# A nanobody interface with a YkgJ family cysteine cluster protein

Target, a Thermoprotei YkgJ family cysteine cluster protein, possibly one domain of it: MRYFTWKRDYCTKCGKCCLETEMILLRSDIERIKSLGYDESFFVREIYGYKVLKNANGHCVFYNPLTKKCRIYPARPIGCRLYPIIYDEERGVTVDSYCPLANTVTKDELRRASRIIDKIVDELSRS

Starting nanobody: DVQLQASGGGSVQAGGSLRLSCVASQNSFRFFRMGWYRQVPGSQRERVALIRNSGTDLAGSVEGRFTISRDNAKNSIYLQMNNLKPEDSAVYYCRAGFFVTYWGQGTQVTVSS

This is the structural model for those sequences.
């Protein structure tokens, strides 16, 4: 997703959301990552019927904790592109205050992400 | 569905201690990320503590006074709150998940001076 590339400079110095990640994977995310040559067993874990990113040694399998870089950054799951914008079952689309950049999310960014997240949540409800 | 039950709130004098518990129901305790948030009327919920399998992250205002822990066998996380201050008074909520998040019912903590 192209709407959140503005956070790239900070995120390559932070990496908090890649440590013990549970980022959801849609089928389209999985297929895109497979097209890069990765087997599902390398990067997919299942929780409550959701498919999520797998960790190794305490961090996402695609994250290098020494360089703080994601080796599949251009192909990141849609949830990683939207973060820190997330879906709260009680409040709906919201911003995760765990992220140091949470207070920089604009109303316009939140509005654009809301339509995408609604579709994600609908897809997760059908699986 | 995920259901979280928070308990252990109450009234205490400043300097006292309380221990909050949060029990996750159904389908095993498989979340890596769980935590505690608190809210005073008119404000947004603020993060107090996050726990992962490899470590914890505490808000600066509670560091050194609060400890978060988990017991996977009991599907539970705990918040040990020591040296409580009146500004710690709030409704405390348990939270689980990362992209799709779930909340428990709040438990009131009241600290009198």
């Amino acid at each position: 997703m192209r709407y959140f590339t503005w956070k790239r400079d900070y995120c390559t110095k932070c990496g908090k959301c890649c440590l013990e990640t549970e980022m959801i994977l849609l089928r389209s995310d999985i297929e895109r990552i497979k097209s890069l040559g990765y087997d599902e067993s390398f990067f997919v874990r299942e929780i409550y019927g959701y498919k999520v990113l797998k960790n190794a040694n305490g961090h996402c399998v695609f994250y290098n904790p020494l360089t703080k870089k994601c080796r599949i950054y251009p192909a990141r799951p849609i949830g990683c592109r939207l973060y820190p914008i997330i879906y709260d079952e009680e409040r709906g689309v919201t911003v995760d205050s765990y992220c140091p950049l949470a207070n920089t999310v604009t109303k316009d960014e939140l509005r654009r992400a809301s339509r995408i997240i609604d579709k994600i949540v609908d897809e997760l409800s059908r699986s | 569905d995920v259901q979280l039950q928070a308990s252990g709130g109450g009234s205490v004098q400043a300097g006292g201690s309380l221990r909050l518990s949060c029990v996750a129901s159904q389908n095993s305790f498989r979340f890596f990320r769980m935590g505690w948030y608190r809210q005073v009327p008119g404000s947004q919920r603020e993060r107090v503590a996050l726990i992962r399998n490899s470590g914890t992250d505490l808000a600066g205002s509670v560091e050194g006074r609060f400890t978060i822990s988990r017991d996977n066998a009991k599907n539970s996380i705990y918040l040990q709150m020591n040296n409580l201050k009146p500004e710690d008074s709030a409704v405390y909520y348990c939270r689980a998940g990362f992209f799709v998040t779930y909340w428990g019912q709040g438990t009131q903590v009241t600290v009198s001076s």

The site combines a hydrophobic patch (target Met23, Ile24, Ile86, Ile117 and Ile120), a strand around target Tyr87, and loops carrying target Glu20, Glu22, Tyr48 and Tyr98. Numbering is sequential along each chain, with no antibody scheme.

All structures and binding changes here are computed predictions, not measurements. Each trial mutates the running best, initially the starting nanobody, and is compared with it. Mutations are always in the binder and carry forward only where stated.

## CDR3 and the CDR1 aromatics

Trial 1 combines p.Phe31Leu and p.Phe99Tyr. Phe31 rests on target Tyr48, while Phe99 fills the hydrophobic patch and pairs its backbone with target Tyr87. The design ranks lower, with no reliable pose. A hydroxyl may be costly to bury in that patch, though either mutation could be responsible.

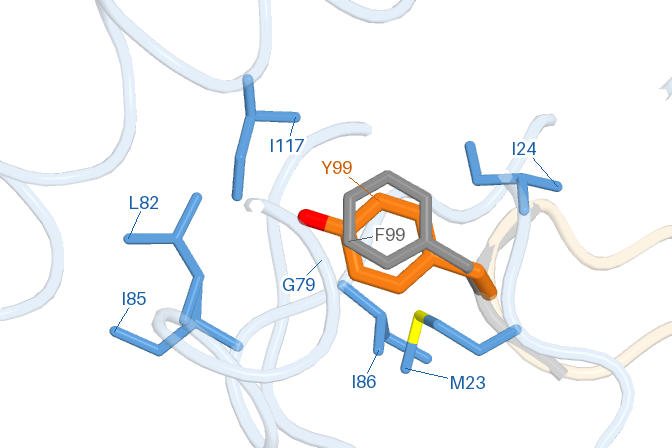
The p.Phe99Tyr mutation near target Met23, Ile24 and Ile86, with the old side chain gray, the new one orange and target residues blue. Throughout, dashed lines are the polar contacts of just the one model drawn; the text follows the consensus of the predictions, so the two can differ.

Trial 2 makes p.Phe29His, p.Phe98Leu and p.Tyr102Ser. Phe29 grazes target Tyr48, Phe98 sits against target Cys17, Glu22, Met23 and Tyr83, and Tyr102 hydrogen-bonds to target Tyr50. Predicted binding is worse and the placement uncertain. Shrinking both CDR3 aromatics probably sacrifices packing.

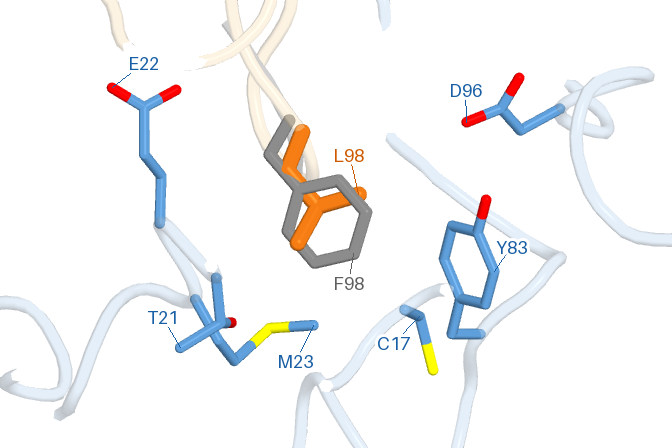
The p.Phe98Leu mutation beside target Cys17, Met23 and Tyr83.

In trial 3, p.Phe32Leu, p.Gly97Leu and p.Phe98Pro alter residues around target Glu22: both rings lie against it, and Gly97 brushes it. The variant ranks far lower and has no dependable pose. Losing rings while restricting the CDR3 backbone could disrupt the loop's fit.

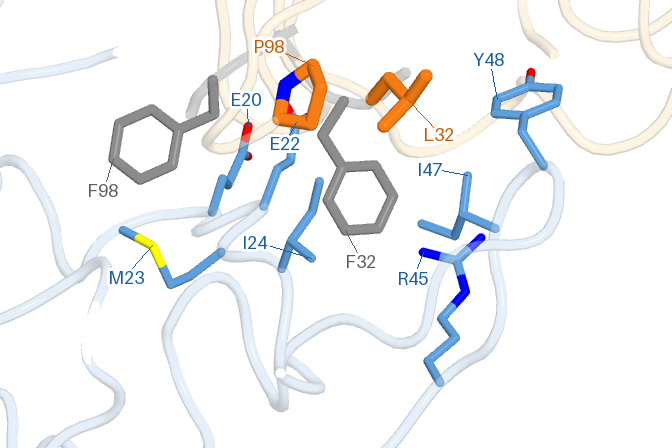
The p.Phe98Pro and p.Phe32Leu mutations near target Glu20, Glu22 and Met23.

Trial 4 brings p.Phe31Ile, p.Val100Ile and p.Tyr102Leu. Phe31 contacts target Tyr48, Val100 skims target Tyr87 and Leu124, and Tyr102 meets target Tyr50 and Glu89. The ranking is about level. Ile31 loses contact, Ile100 touches only lightly, and Leu102 keeps Glu89 but not the hydrogen bond. New packing by binder Phe29 and a salt bridge from binder Arg30 to target Glu89 may compensate.

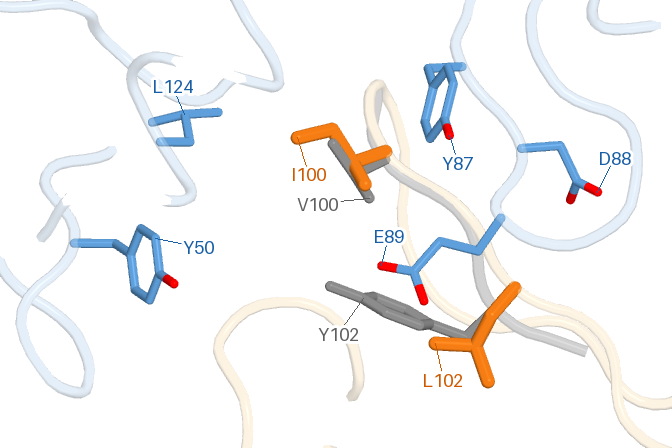
The p.Val100Ile and p.Tyr102Leu mutations near target Tyr50, Tyr87 and Glu89.

## CDR2 and the target's Glu20 loop

Trial 5 carries p.Ser54Asp, p.Asp57Glu and p.Phe99Val. Ser54's backbone bonds to target Glu20, Asp57 forms a salt bridge with target Lys16, and Phe99 occupies the hydrophobic patch. The design is predicted to bind far worse, without a trustworthy pose. Valine likely underfills the patch, and Asp54 may repel Glu20.

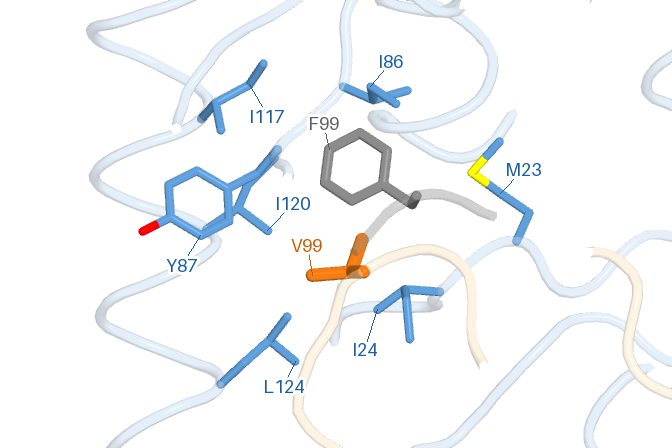
The p.Phe99Val mutation facing target Met23, Ile86 and Ile120.

Trial 6 pairs p.Leu50Arg, where leucine lies against target Tyr98, with p.Gly97Tyr, at the edge of target Glu22. It ranks far lower, and no clear placement emerges. Charge at a hydrophobic contact or bulk in place of glycine could each explain this.

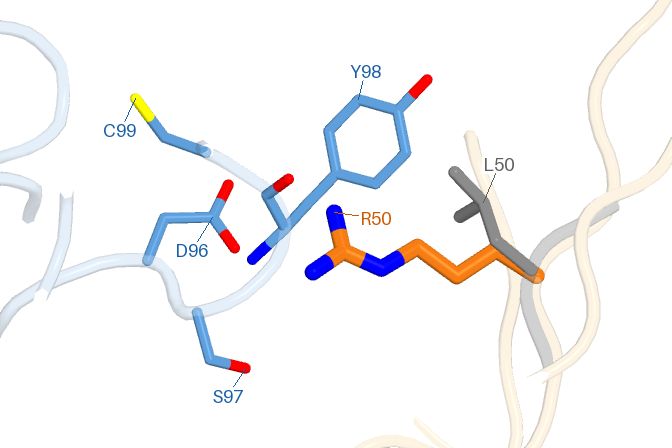
The p.Leu50Arg mutation near target Asp96 and Tyr98, overlaid on the earlier design's pose.

Trial 7 introduces p.Arg30Gly, p.Phe32Asn and p.Val100Ile. Arg30 and Val100 make only glancing contacts, while Phe32 leans on target Glu20, Glu22 and Arg45. The design ranks higher and becomes the running best. Gly30's backbone bonds to target Arg45, Asn32 adds a hydrogen bond to the target Thr21 backbone, and Ile100 settles against target Tyr87 and Glu89. Together these may outweigh the loss of binder Asp57's salt bridge.

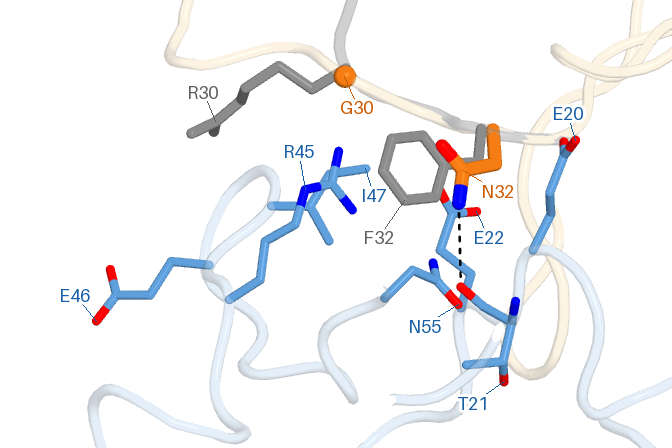
The p.Phe32Asn and p.Arg30Gly mutations near target Thr21, Glu22 and Arg45.

Trial 8 makes p.Asn53Gly and p.Gly55Asn. Asn53's backbone bonds to target Glu20, and Gly55 has no stable partner. Predicted binding improves, so both mutations carry forward. The new residues only brush Glu20, and binder Ser54 loses its bonds to it, so the contacts do not explain the gain. Moving the glycine might ease the CDR2 turn.

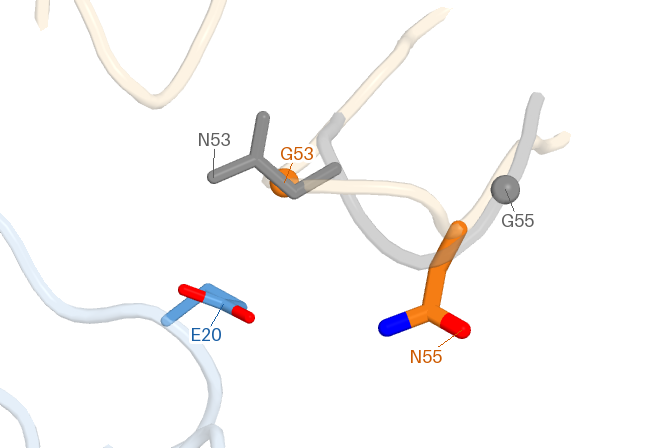
The p.Asn53Gly and p.Gly55Asn mutations beside target Glu20.

## Around target Glu22 and the Tyr87 strand

Trial 9 combines p.Phe31Leu, p.Asn32Tyr and p.Phe98Leu. Phe31 now grazes target Glu22, Asn32 bonds to target Glu20 and Glu22, and Phe98 lies between target Cys17, Met23 and Tyr83. The variant ranks lower. Leu31 reaches target Tyr48, but Tyr32 gives up the Glu20 bonds and Leu98 no longer reaches Cys17. Leucine may be too small for that recess.

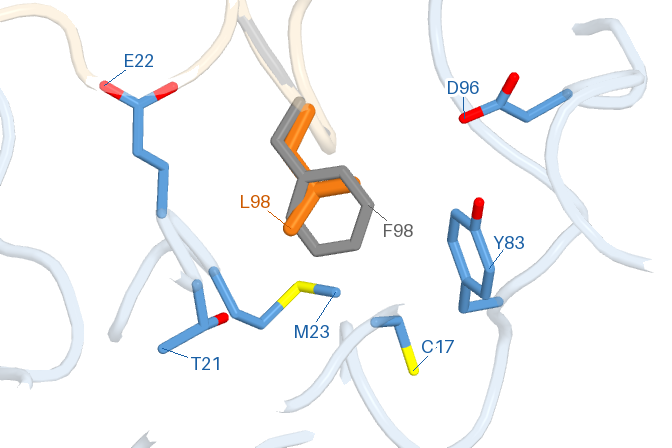
The p.Phe98Leu mutation among target Cys17, Glu22 and Tyr83.

Trial 10 makes p.Phe29Trp, p.Phe98Tyr and p.Ile100Leu. Phe29 skims target Ile47, Phe98 fills its recess, and Ile100 contacts target Ile24 and Leu124. Predicted binding is essentially unchanged. Trp29 stays peripheral, Tyr98 of the binder hydrogen-bonds to the target Cys17 backbone, and Leu100 meets target Ile24, Tyr50 and Tyr87. Keeping an aromatic at 98 and a hydrophobe at 100 seems to preserve the fit.

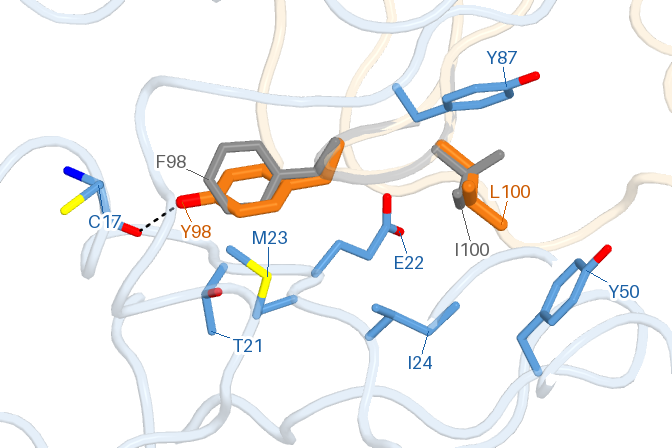
The p.Phe98Tyr and p.Ile100Leu mutations near target Cys17, Met23 and Tyr50.

Trial 11 pairs p.Asn32Phe with p.Thr101Ile. Asn32 bonds to target Glu20 and Glu22, and Thr101 pairs backbone to backbone with target Tyr87 and Glu89. The design ranks about the same. Phe32 drops the Glu20 bonds but still lies against that residue, while Ile101 retains the pairing and adds contact with target Ile86 and Asp88. Packing may offset the lost bonds.

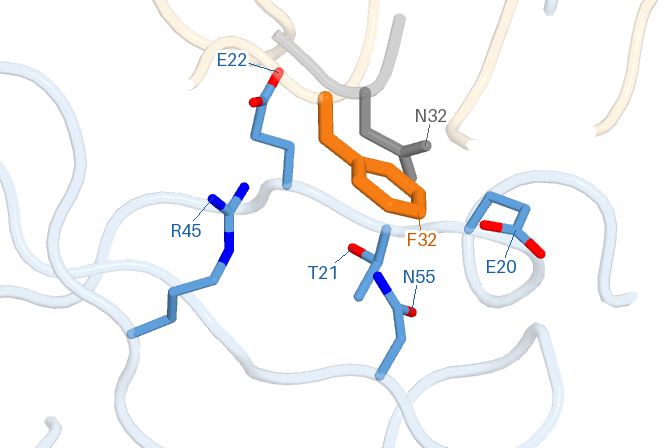
The p.Asn32Phe mutation beside target Glu20 and Glu22.

Trial 12 repeats p.Asn32Phe and p.Thr101Ile at those same contacts and adds p.Gly97Ser, where glycine lightly touches target Glu22. It ranks far lower, with no credible pose. Only the serine distinguishes it from trial 11, suggesting that position 97 lacks room for a side chain or needs a backbone shape that favors glycine.

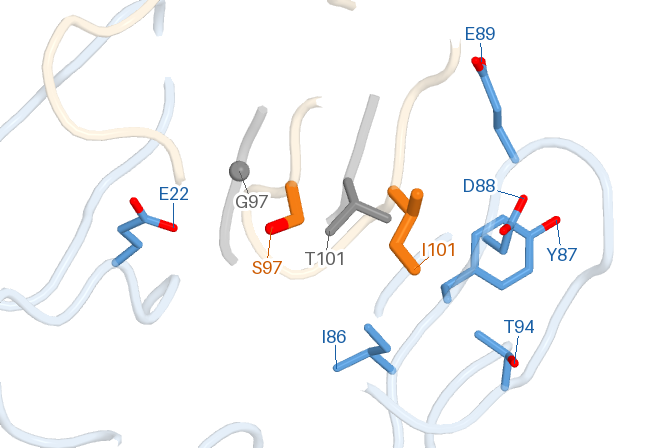
The p.Thr101Ile and p.Gly97Ser mutations near target Glu22, Tyr87 and Asp88.

Trial 13 brings p.Gly53Met, p.Asp57Glu and p.Phe98Val. Gly53 and Asp57 brush target Glu20 and Tyr98 respectively, and Phe98 occupies its recess. The design is predicted to bind worse. Met53's backbone and Glu57 gain hydrogen bonds to those neighbors, but Val98 retains only target Glu22. The emptied recess probably costs more than the bonds return.

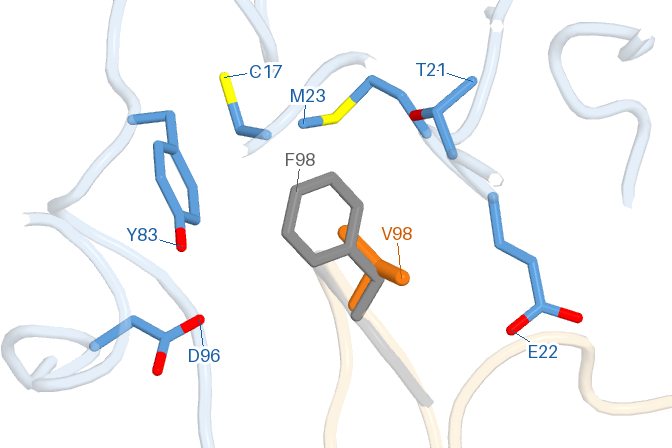
The p.Phe98Val mutation near target Cys17, Glu22 and Met23.

Trial 14 combines p.Phe31Leu, at a slight contact with target Glu22, and p.Thr101Glu, in the strand pairing. The ranking falls. Leu31 finds no lasting partner. Glu101 keeps the backbone bonds but sits near target Asp88 and Asp96, where repulsion is plausible, since neutral isoleucine was tolerated.

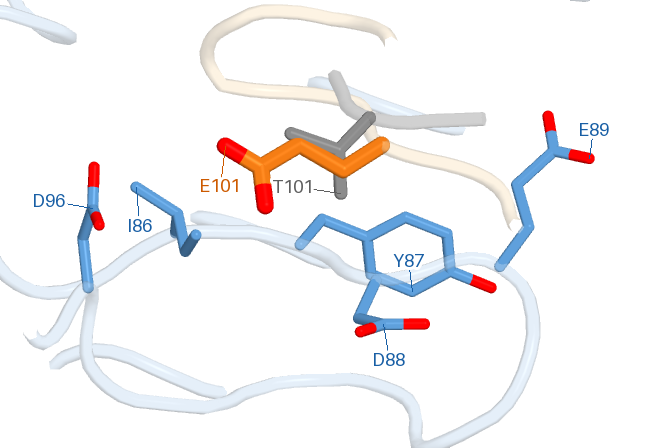
The p.Thr101Glu mutation near target Asp88 and Asp96.

Trial 15 makes p.Phe99His and p.Tyr102Met. Phe99 lies in the hydrophobic patch, and Tyr102 contacts target Tyr50 and Glu89. Predicted binding is far worse, and the pose is unresolved. Since a level variant carried leucine at 102, the smaller, polar ring at 99 is the likelier cause.

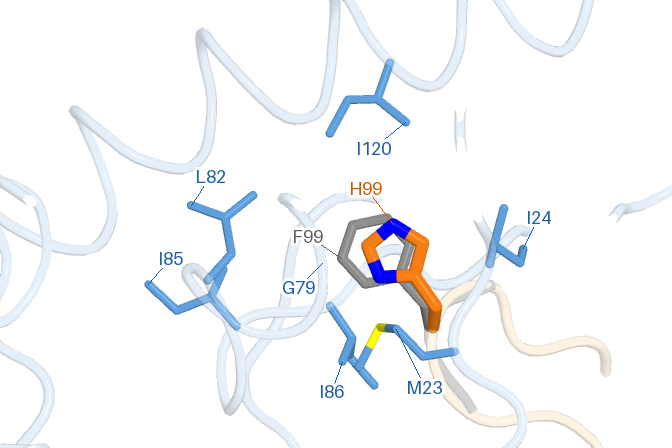
The p.Phe99His mutation facing target Met23, Ile24 and Ile86.

## Around target Lys16 and Tyr98

Trial 16 pairs p.Phe29Gln with p.Arg52Lys. Phe29 grazes target Arg45 through Ile47, while Arg52 lies against target Glu20 and Tyr98 and bonds to the latter. The design ranks higher and becomes the running best. Gln29 stays peripheral. Lys52 keeps arginine's contacts and adds bonds to the target Lys16 and Leu19 backbone, whose carbonyls may suit its compact charged tip. Binder Arg33 lets go of that loop's backbone and forms a salt bridge with target Asp96, and binder Arg95 forms one with target Asp88.

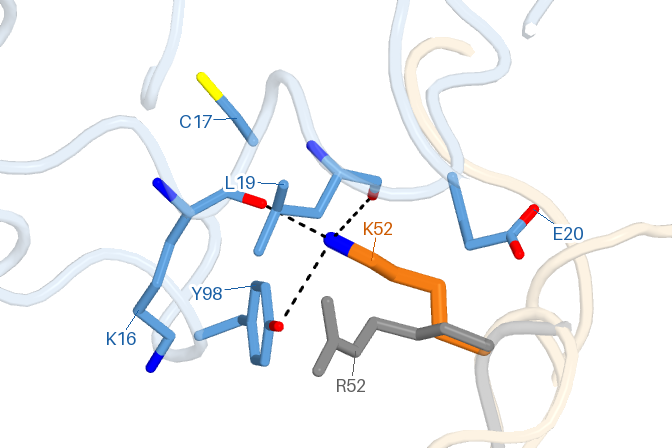
The p.Arg52Lys mutation beside target Lys16, Leu19 and Tyr98.

Trial 17 makes p.Leu50Tyr and p.Phe98Leu, at the contacts with target Tyr98 and the Cys17 recess respectively. It ranks lower. Binder Tyr50 still meets target Tyr98, but binder Lys52 loses its bond there, and Leu98 again misses Cys17. Poorer filling of the recess probably contributes.

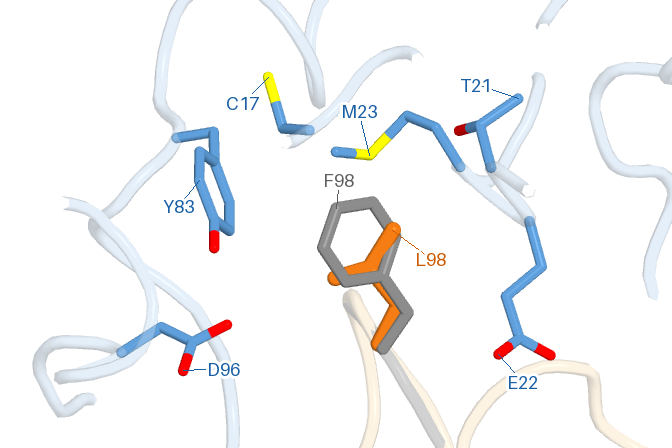
The p.Phe98Leu mutation near target Cys17, Met23 and Tyr83.

Trial 18 carries p.Gln29Ser, p.Arg33Val and p.Ser54Gly. Gln29 and Ser54 skim target Ile47 and Glu20 respectively, and Arg33 pairs with target Asp96. The ranking hardly moves. Ser29 bonds to the target Glu46 backbone, Val33 rests on target Glu22, and Gly54 stays marginal. These contacts, with a restored salt bridge from binder Asp57 to target Lys16, may balance the losses.

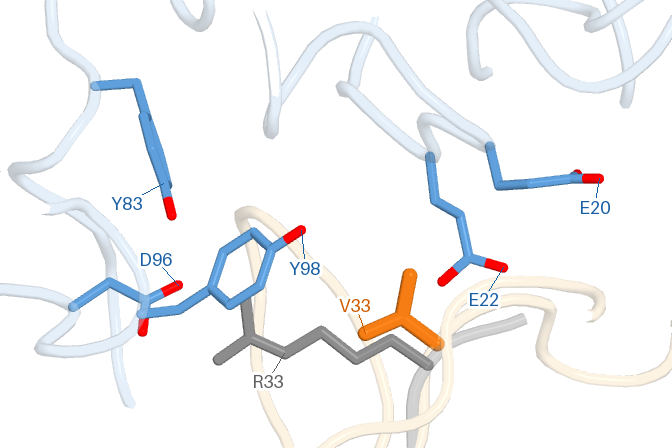
The p.Arg33Val mutation near target Glu22 and Asp96.

Trial 19 combines p.Asn27Pro, at a faint contact with target Tyr48, and p.Lys52Asp, where lysine bonds to target Lys16, Leu19 and Tyr98. The variant is predicted to bind far worse. Pro27 loses contact and Asp52 only grazes its neighbors. A short acid cannot donate lysine's hydrogen bonds and is likely repelled by target Glu20.

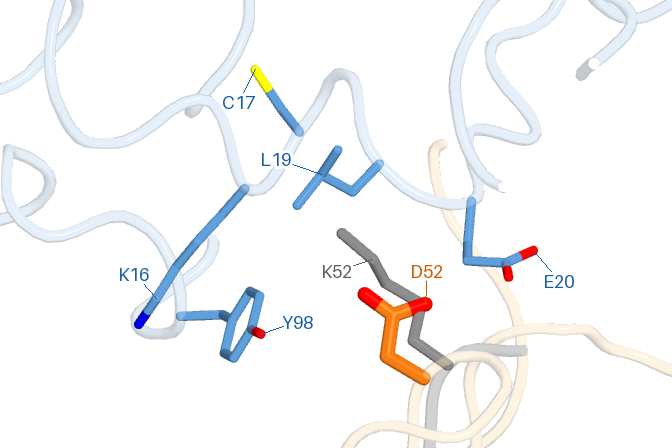
The p.Lys52Asp mutation near target Lys16, Leu19 and Glu20.

## The whole interface

The best design comes from trial 16 and carries p.Phe29Gln, p.Arg30Gly, p.Phe32Asn, p.Arg52Lys, p.Asn53Gly, p.Gly55Asn and p.Val100Ile. It ranks far higher than the start, with moderate confidence in its predicted interface.

Final sequence: DVQLQASGGGSVQAGGSLRLSCVASQNSQGFNRMGWYRQVPGSQRERVALIKGSNTDLAGSVEGRFTISRDNAKNSIYLQMNNLKPEDSAVYYCRAGFFITYWGQGTQVTVSS

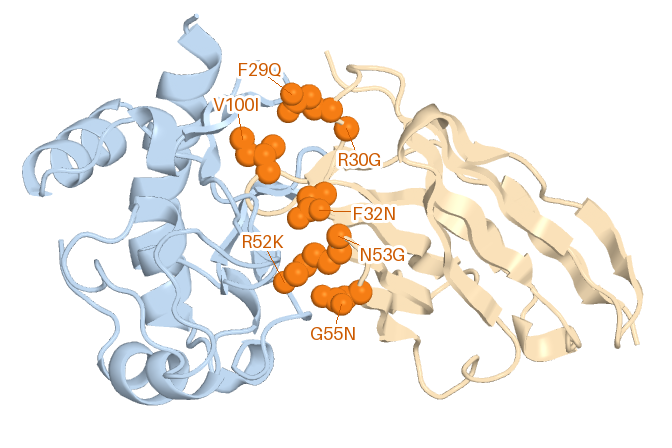
The final complex, with the target pale blue, the binder pale orange and side chains that differ from the start as orange spheres.

The predictions favor a binder anchored by CDR3: glycine at 97, an aromatic at 98 against target Met23 and Tyr83, and phenylalanine at 99 in the hydrophobic patch. Position 100 suits an aliphatic residue, and 101 a neutral one whose backbone pairs with the target's Tyr87 strand. In CDR2 they favor lysine at 52 against the target's Lys16 to Glu20 loop, alongside Leu50, Gly53 and Asn55. The best CDR1 has Gly30 and Asn32, while positions 29 and 33 appear more permissive.

The predictions argue against any side chain at 97, nonaromatic residues at 98, smaller or more polar residues at 99, and acids at 52 or 101. Because mutations came in groups, these preferences are mostly inferred, with Gly97 the most directly supported.